User: The target is a bacterial antibiotic biosynthesis monooxygenase.

Target sequence: MSQIAIIVEFQLEPGKQAQFEKLIRAHAERSLKEEKGCLRFEVLQAIDSDGSLIADCIWLTELYESAEAVKEHEDSPRMPILGEAIGSLVANKRLIKAAII

Starting binder: MSYYEQMKDVVRELIKVSNGDEEKIERLGLKFFAILGKDKNDEHFYEIMEEFRPELDPIIAFNMYNMFGDFKSGDLNKKLEEYKAQ

In silico complex, binder last:
């Protein structure tokens, strides 16, 4: 079974980054603590090529031991609650799912 | 009043709380989980949260789900004991 990486880019509404970070860091910690198949969950501040912060842009990098672990994460009762909590903070979201080869 | 109805009353209080009032959210959460600890039926958490989901602020619901995780793991125990001692 292949490990699965998930990469998410969030573009946030102006002025919402602090509130978003608080929610998403709590989500990352809970996922790592409770989901045996969640191997990595990092919350990243986007930076440009000079290392300067790109405001209102947060990335997630996640690694799961298998597609089944991803399904368990996606099916968690916490996921729709998180979605509702962050909904008004997010202007745009892109999600990439990829198998480790 | 049953533990189930007592917990629903706590959620009715939470509906009235500002989502920025972290101390009050935590205190009401501790009240809820102190009752759930006596009720000893974790499924009641999911049932009650789902029943009130349309009315409850999503950020407050998110905090309750996180606190439920700590309740189940035992990580909430110190705060629960402090709450009960008041």
């Amino acid at each position: 079974m292949s490990q699965i990486a998930i990469i998410v880019e969030f573009q946030l509404e102006p002025g919402k980054q602090a509130q978003f970070e608080k929610l998403i860091r709590a989500h990352a910690e809970r996922s790592l603590k409770e989901e045996k198949g969640c191997l990595r969950f990092e919350v990243l501040q986007a930076i440009d090529s000079d290392g300067s912060l790109i405001a209102d842009c947060i990335w997630l990098t996640e690694l799961y031991e298998s597609a089944e672990a991803v399904k368990e994460h996606e099916d968690s009762p916490r996921m729709p609650i998180l979605g509702e909590a962050i909904g008004s903070l997010v202007a745009n979201k892109r999600l990439i799912k990829a198998a480790i080869i | 009043m049953s533990y189930y109805e007592q917990m629903k009353d706590v959620v009715r209080e939470l509906i009235k709380v500002s989502n920025g009032d972290e101390e009050k959210i935590e205190r009401l959460g501790l009240k809820f989980f102190a009752i759930l600890g006596k009720d000893k039926n974790d499924e009641h958490f999911y049932e009650i949260m789902e029943e009130f989901r349309p009315e409850l602020d999503p950020i407050i619901a998110f905090n309750m789900y996180n606190m439920f995780g700590d309740f189940k793991s035992g990580d909430l125990n110190k705060k629960l004991e402090e709450y009960k001692a008041q």

Expert: Nothing here is measured in a lab; every structure and outcome is a computed prediction.

User: What are the binder mutations arginine 53 to lysine, proline 58 to valine and phenylalanine 62 to valine likely to do to binding?

Expert: Likely diminish it greatly. In the starting design, Arg53 and Pro58 meet the target's Glu84, while Phe62 lies against its Leu23, Ala26, His27 and Leu82. Valine probably cannot fill the ring's space, but this candidate has no reliable placement to inspect. The start remains the incumbent.

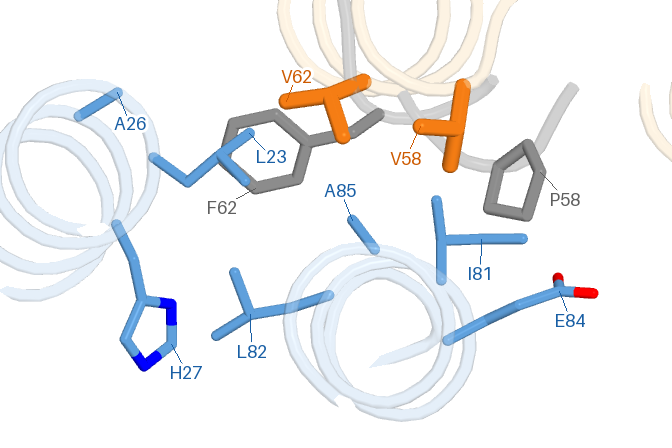
Phenylalanine 62 to valine and proline 58 to valine near target Leu23, Leu82 and Glu84, with old side chains gray, new ones orange and target residues blue. Throughout, dashed lines are the polar contacts of just the one model drawn; the text goes by what most predictions agree on, which may be fewer bonds.

User: Compared with the incumbent, does phenylalanine 62 to valine with aspartate 70 to glutamate improve binding?

Expert: No, predicted binding declines sharply, again without a trustworthy pose. Asp70 forms salt bridges with the target's Arg30 and Lys33, and glutamate keeps that charge. Suspicion falls on the shared Val62, though it is never tested alone.

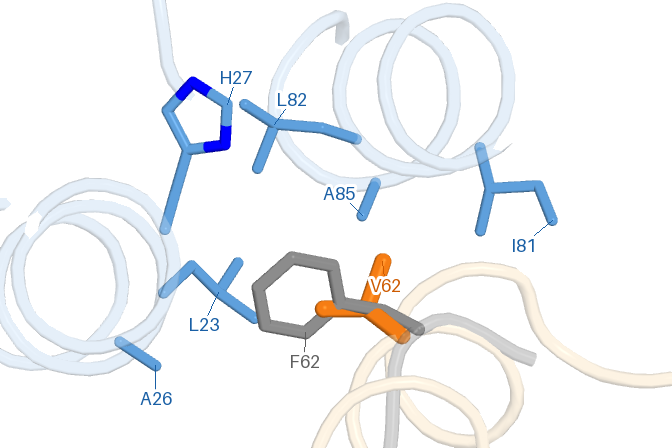
Phenylalanine 62 to valine beside target Leu23, Ala26, His27 and Leu82.

User: Predict the consequence of glutamate 22 to lysine and tyrosine 65 to leucine for target engagement.

Expert: Probably much weaker engagement. The binder's Glu22 pairs with the target's Lys22, so the mutation puts like charges together. Leu65 keeps tyrosine's contacts with target Arg78 and Ile81 but misses Pro77. Either change could be costly.

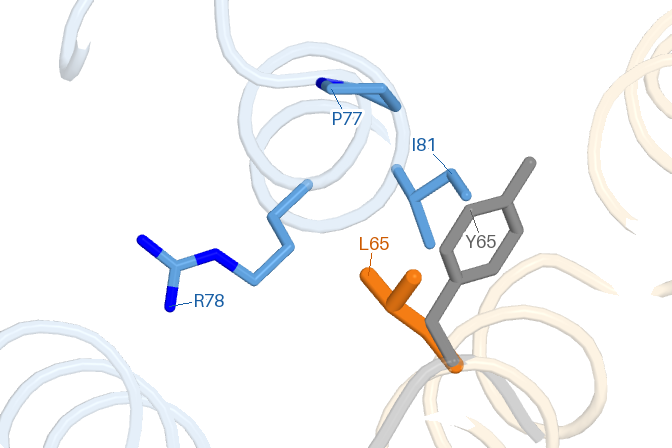
Tyrosine 65 to leucine beside target Pro77, Arg78 and Ile81.

User: Is binding worse or better with arginine 53 to phenylalanine and tyrosine 65 to tryptophan?

Expert: Worse, by prediction. Phe53 touches the target's Ile81 and Glu84 but cannot form arginine's salt bridge. Trp65 loses target Arg78, and the binder's Tyr46 leaves Pro77. Added aromatic bulk apparently does not make up for these losses.

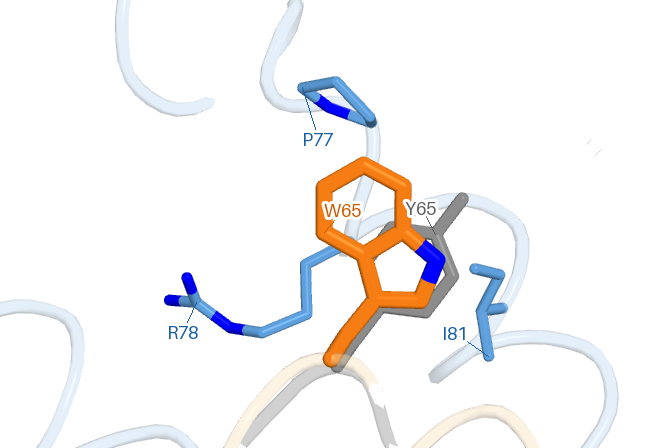
Tyrosine 65 to tryptophan beside target Pro77, Arg78 and Ile81.

User: What's the effect of glutamate 22 to serine and glycine 69 to isoleucine?

Expert: Negative, and heavily so in the prediction. Serine gives up the charge that pairs with target Lys22. Gly69 only grazes the target's Arg30 and Glu34, and isoleucine might crowd that polar spot. With no dependable pose, both explanations are tentative.

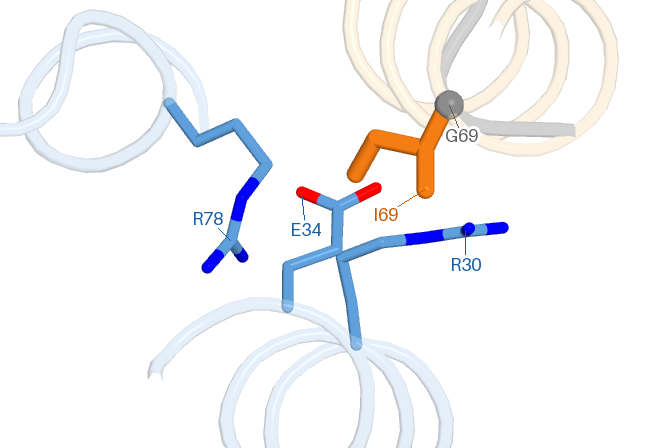
Glycine 69 to isoleucine, laid onto the earlier design's pose, near target Arg30, Glu34 and Arg78.

User: After glycine 20 to glutamine and asparagine 66 to glutamate, does the binder bind more or less avidly?

Expert: More avidly, the prediction suggests. Glu66 keeps asparagine's backbone hydrogen bond with the target's Arg30 and adds a salt bridge to it, although the binder's Asp70 loses its link to Lys33. Loop position 20 has no lasting target contact before or after. The new charge pair is the plausible cause, but it is not isolated. Both mutations enter the incumbent.

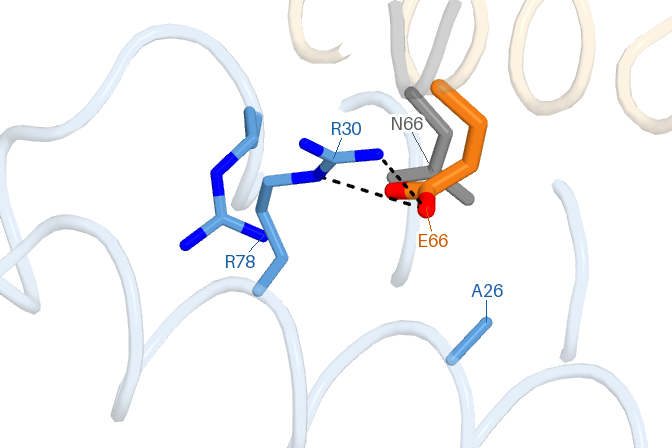
Asparagine 66 to glutamate beside target Ala26, Arg30 and Arg78.

User: What are tyrosine 46 to phenylalanine and proline 58 to lysine likely to do?

Expert: Likely diminish binding. Phe46 loses tyrosine's contact with target Pro77. Lys58 rests against target Glu84 as proline does, without forming a salt bridge. The binder's Tyr65 also slips off Pro77 and Arg78, but it is unclear which change matters.

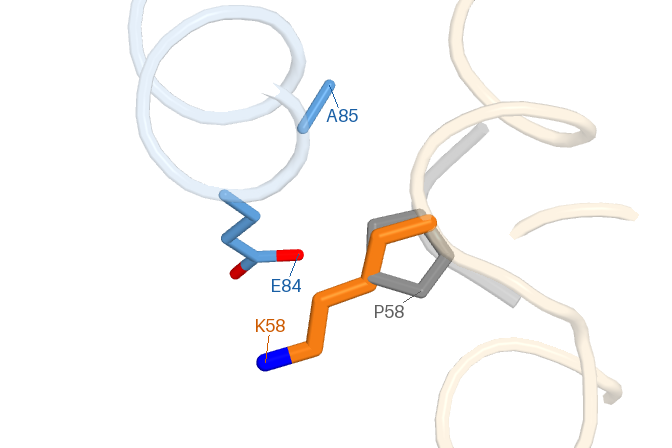
Proline 58 to lysine beside target Glu84 and Ala85.

User: Does glutamate 66 to lysine with aspartate 75 to glutamate improve on the incumbent?

Expert: No, computed binding falls steeply. Lys66 touches the target's Ala26 but forfeits the hydrogen bond and salt bridge with Arg30. Glu75 keeps the pairing with target Lys33 and even reaches Arg30, so the charge reversal at 66 looks the likelier cause.

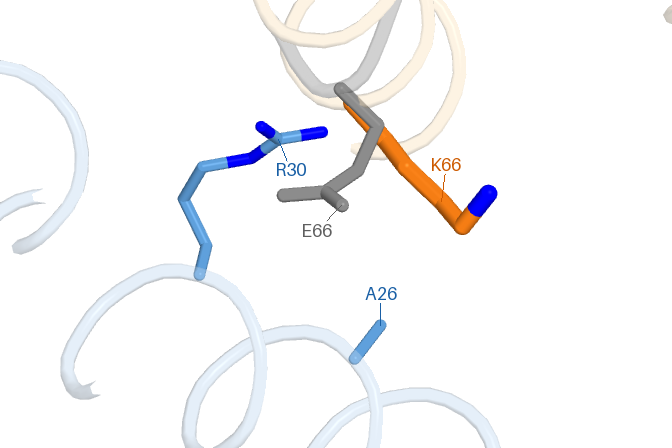
Glutamate 66 to lysine beside target Ala26 and Arg30.

User: Predict the consequence of isoleucine 59 to leucine and glycine 69 to aspartate.

Expert: Probably far weaker engagement. Ile59 touches the target's Leu23 and Ala85, whereas leucine retains only Leu23. Asp69 gains salt bridges with target Arg30 and Arg78, which looks favorable, so the contacts do not readily explain so large a drop.

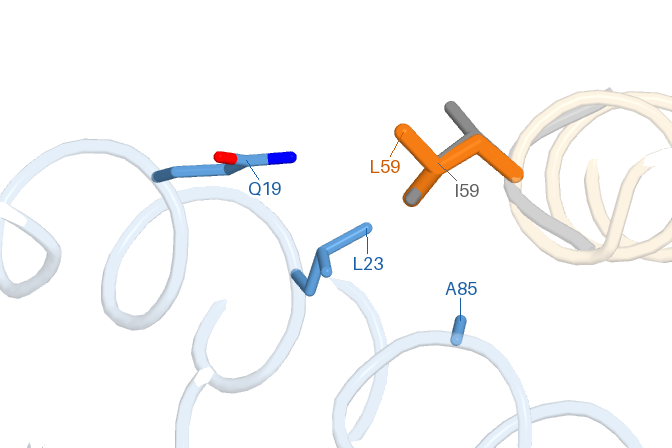
Isoleucine 59 to leucine beside target Gln19, Leu23 and Ala85.

User: Is binding worse or better with glutamate 22 to aspartate, tyrosine 46 to tryptophan and glutamate 66 to leucine?

Expert: It is predicted to be worse. Asp22 still pairs with target Lys22, and Trp46 still meets Pro77. Leu66 lies against the target's Ala26 and Arg30 but gives up both polar links. Nonpolar contact seems a poor substitute for an acid there.

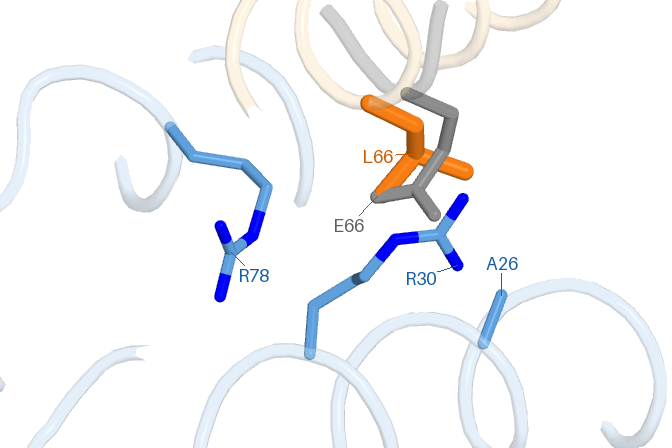
Glutamate 66 to leucine beside target Ala26, Arg30 and Arg78.

User: What's the effect of isoleucine 59 to leucine, glutamate 66 to leucine and aspartate 75 to glutamate?

Expert: Negative, as modelled. This time Leu66 keeps the backbone hydrogen bond with target Arg30, but the salt bridge is still missing. Leu59 again loses target Ala85, while Glu75 holds Lys33. The lost charge and the altered shape may both contribute.

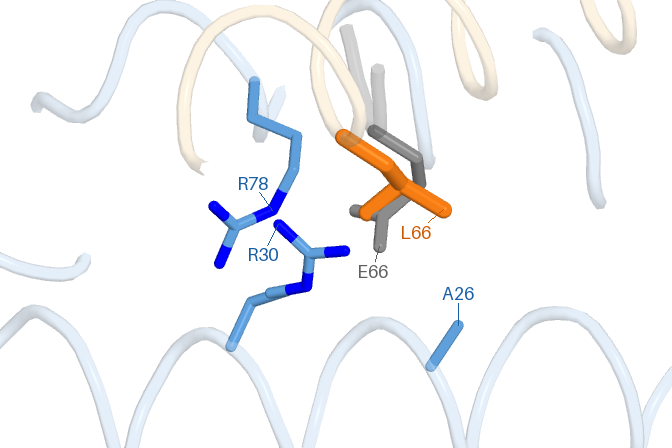
Glutamate 66 to leucine near target Ala26, Arg30 and Arg78.

User: After alanine 61 to serine, phenylalanine 62 to tyrosine and glutamate 66 to asparagine, is binding more or less avid?

Expert: Less avid, going by the prediction. Tyr62 gains hydrogen bonds with the target's His27 and Arg78 but leaves Leu23, Ala26 and Ala85, suggesting that the hydroxyl draws the ring from its hydrophobic seat. Ser61 only brushes target Ile81, which alanine rests against, and Asn66 gives up the Arg30 salt bridge.

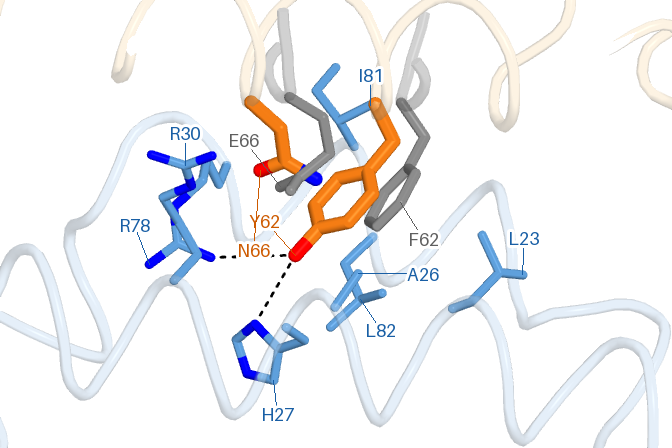
Phenylalanine 62 to tyrosine and glutamate 66 to asparagine near target Leu23, His27, Arg30 and Arg78.

User: What are isoleucine 59 to alanine and tyrosine 65 to glutamine likely to do?

Expert: Likely diminish binding substantially. Ala59 no longer reaches the target's Leu23 and hardly meets Ala85. Gln65 keeps target Arg78 and Ile81 but loses Pro77. Both mutations remove hydrophobic surface, which may explain the decline.

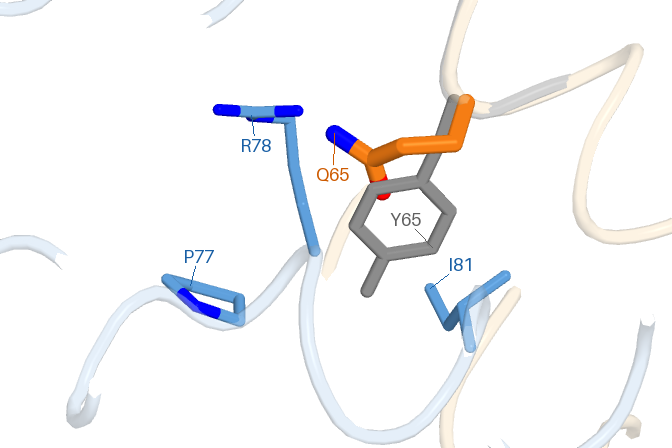
Tyrosine 65 to glutamine beside target Pro77, Arg78 and Ile81.

User: Does tyrosine 46 to aspartate with glutamate 66 to aspartate improve on the incumbent?

Expert: Yes, predicted binding improves. The shorter Asp66 keeps the hydrogen bond and salt bridge with target Arg30. Asp46 and the binder's Tyr65 both lose target Pro77, so that contact appears dispensable. Meanwhile the binder's Asn19 gains hydrogen bonds to the target's Gln19, and its Glu22 settles against Lys22. A small shift in seating may be responsible, though neither mutation can take sole credit. This candidate becomes the incumbent.

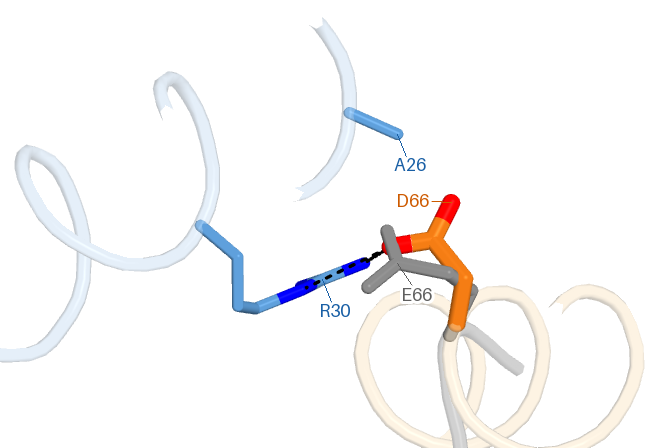
Glutamate 66 to aspartate beside target Ala26 and Arg30.

User: Predict the consequence of isoleucine 59 to leucine and aspartate 75 to lysine.

Expert: Probably much weaker engagement. Lys75 replaces a salt bridge to the target's Lys33 with like charges side by side. Leu59 keeps target Leu23 and Ala85 but loses Gln19, and the binder's Asn19 loses its hydrogen bonds there too. Repulsion and poorer fit are both plausible.

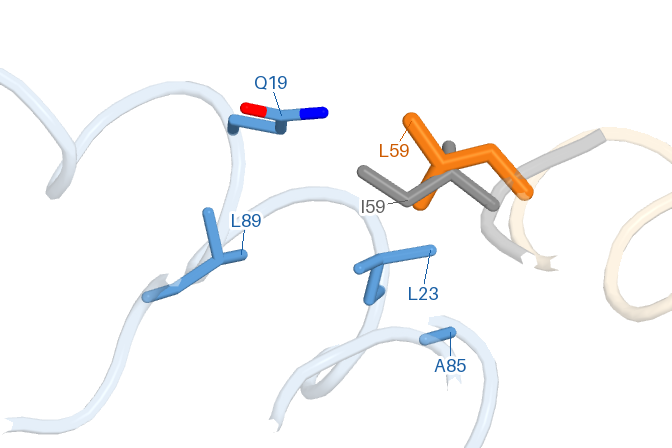
Isoleucine 59 to leucine beside target Gln19, Leu23, Ala85 and Leu89.

User: Is binding worse or better with serine 18 to aspartate, asparagine 63 to isoleucine and serine 73 to valine?

Expert: Better, as computed. Positions 18 and 63 make no consistent target contact before or after, and Val73 drops serine's hydrogen bond to target Lys33. The contacts do not explain the gain, which might arise within the binder's own fold. All three mutations join the incumbent.

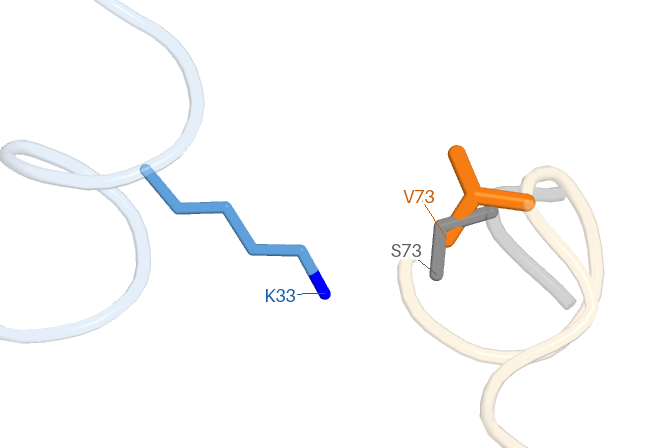
Serine 73 to valine near target Lys33.

User: What's the effect of arginine 53 to aspartate and aspartate 66 to asparagine?

Expert: Negative, by a wide predicted margin, with no credible pose. Asp53 puts an acid where arginine pairs with the target's Glu84, and Asn66 removes the charge that pairs with its Arg30. Losing both salt bridges probably explains the result, and the incumbent stays.

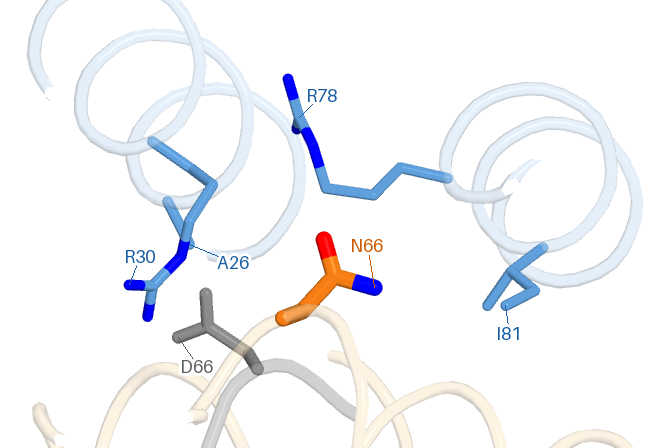
Aspartate 66 to asparagine, laid onto the earlier design's pose, near target Ala26, Arg30, Arg78 and Ile81.

User: Which design is best overall?

Expert: The current incumbent, which has a confidently modelled interface and is predicted to bind far better than the start. It carries serine 18 to aspartate, glycine 20 to glutamine, tyrosine 46 to aspartate, asparagine 63 to isoleucine, asparagine 66 to aspartate and serine 73 to valine.

Final sequence: MSYYEQMKDVVRELIKVDNQDEEKIERLGLKFFAILGKDKNDEHFDEIMEEFRPELDPIIAFIMYDMFGDFKVGDLNKKLEEYKAQ

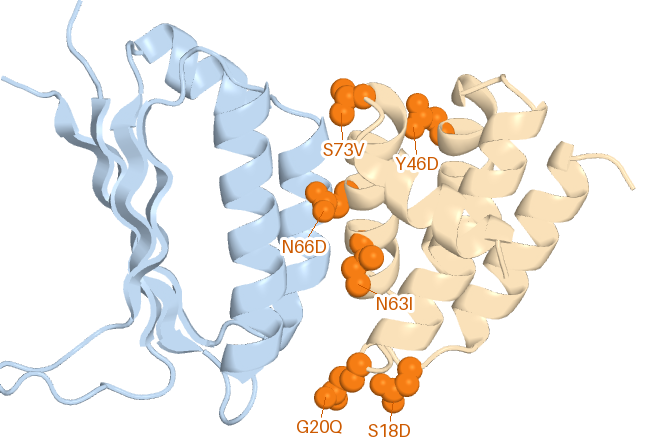
The whole final complex, with the target pale blue, the binder pale orange and side chains that differ from the start as orange spheres.

User: What does this target want from a binder?

Expert: The predictions favor a hydrophobic center ringed by matching charges, set against the target's helices. The binder's Phe62 lies among target Leu23, Ala26, His27, Ile81, Leu82 and Ala85. Beside it, Ile59 covers Gln19, Leu23, Ala85 and Leu89, Tyr65 meets Ile81, and Pro58 meets Glu84. Every candidate that changes one of these binder residues fares worse, even with a similar side chain.

Around that center, the predictions favor acids at binder positions 66, 70 and 75 facing target Arg30 and Lys33, with aspartate at each in the best design. They also favor Glu22 opposite the target's Lys22 and Arg53 opposite its Glu84, while the binder's Asn19 supplies hydrogen bonds to Gln19.

They disfavor reversing those charges, neutralizing position 66, shrinking the central side chains, adding a hydroxyl at 62, and replacing Gly69 with isoleucine or aspartate. Since every candidate combines mutations, these preferences for individual positions remain inferences.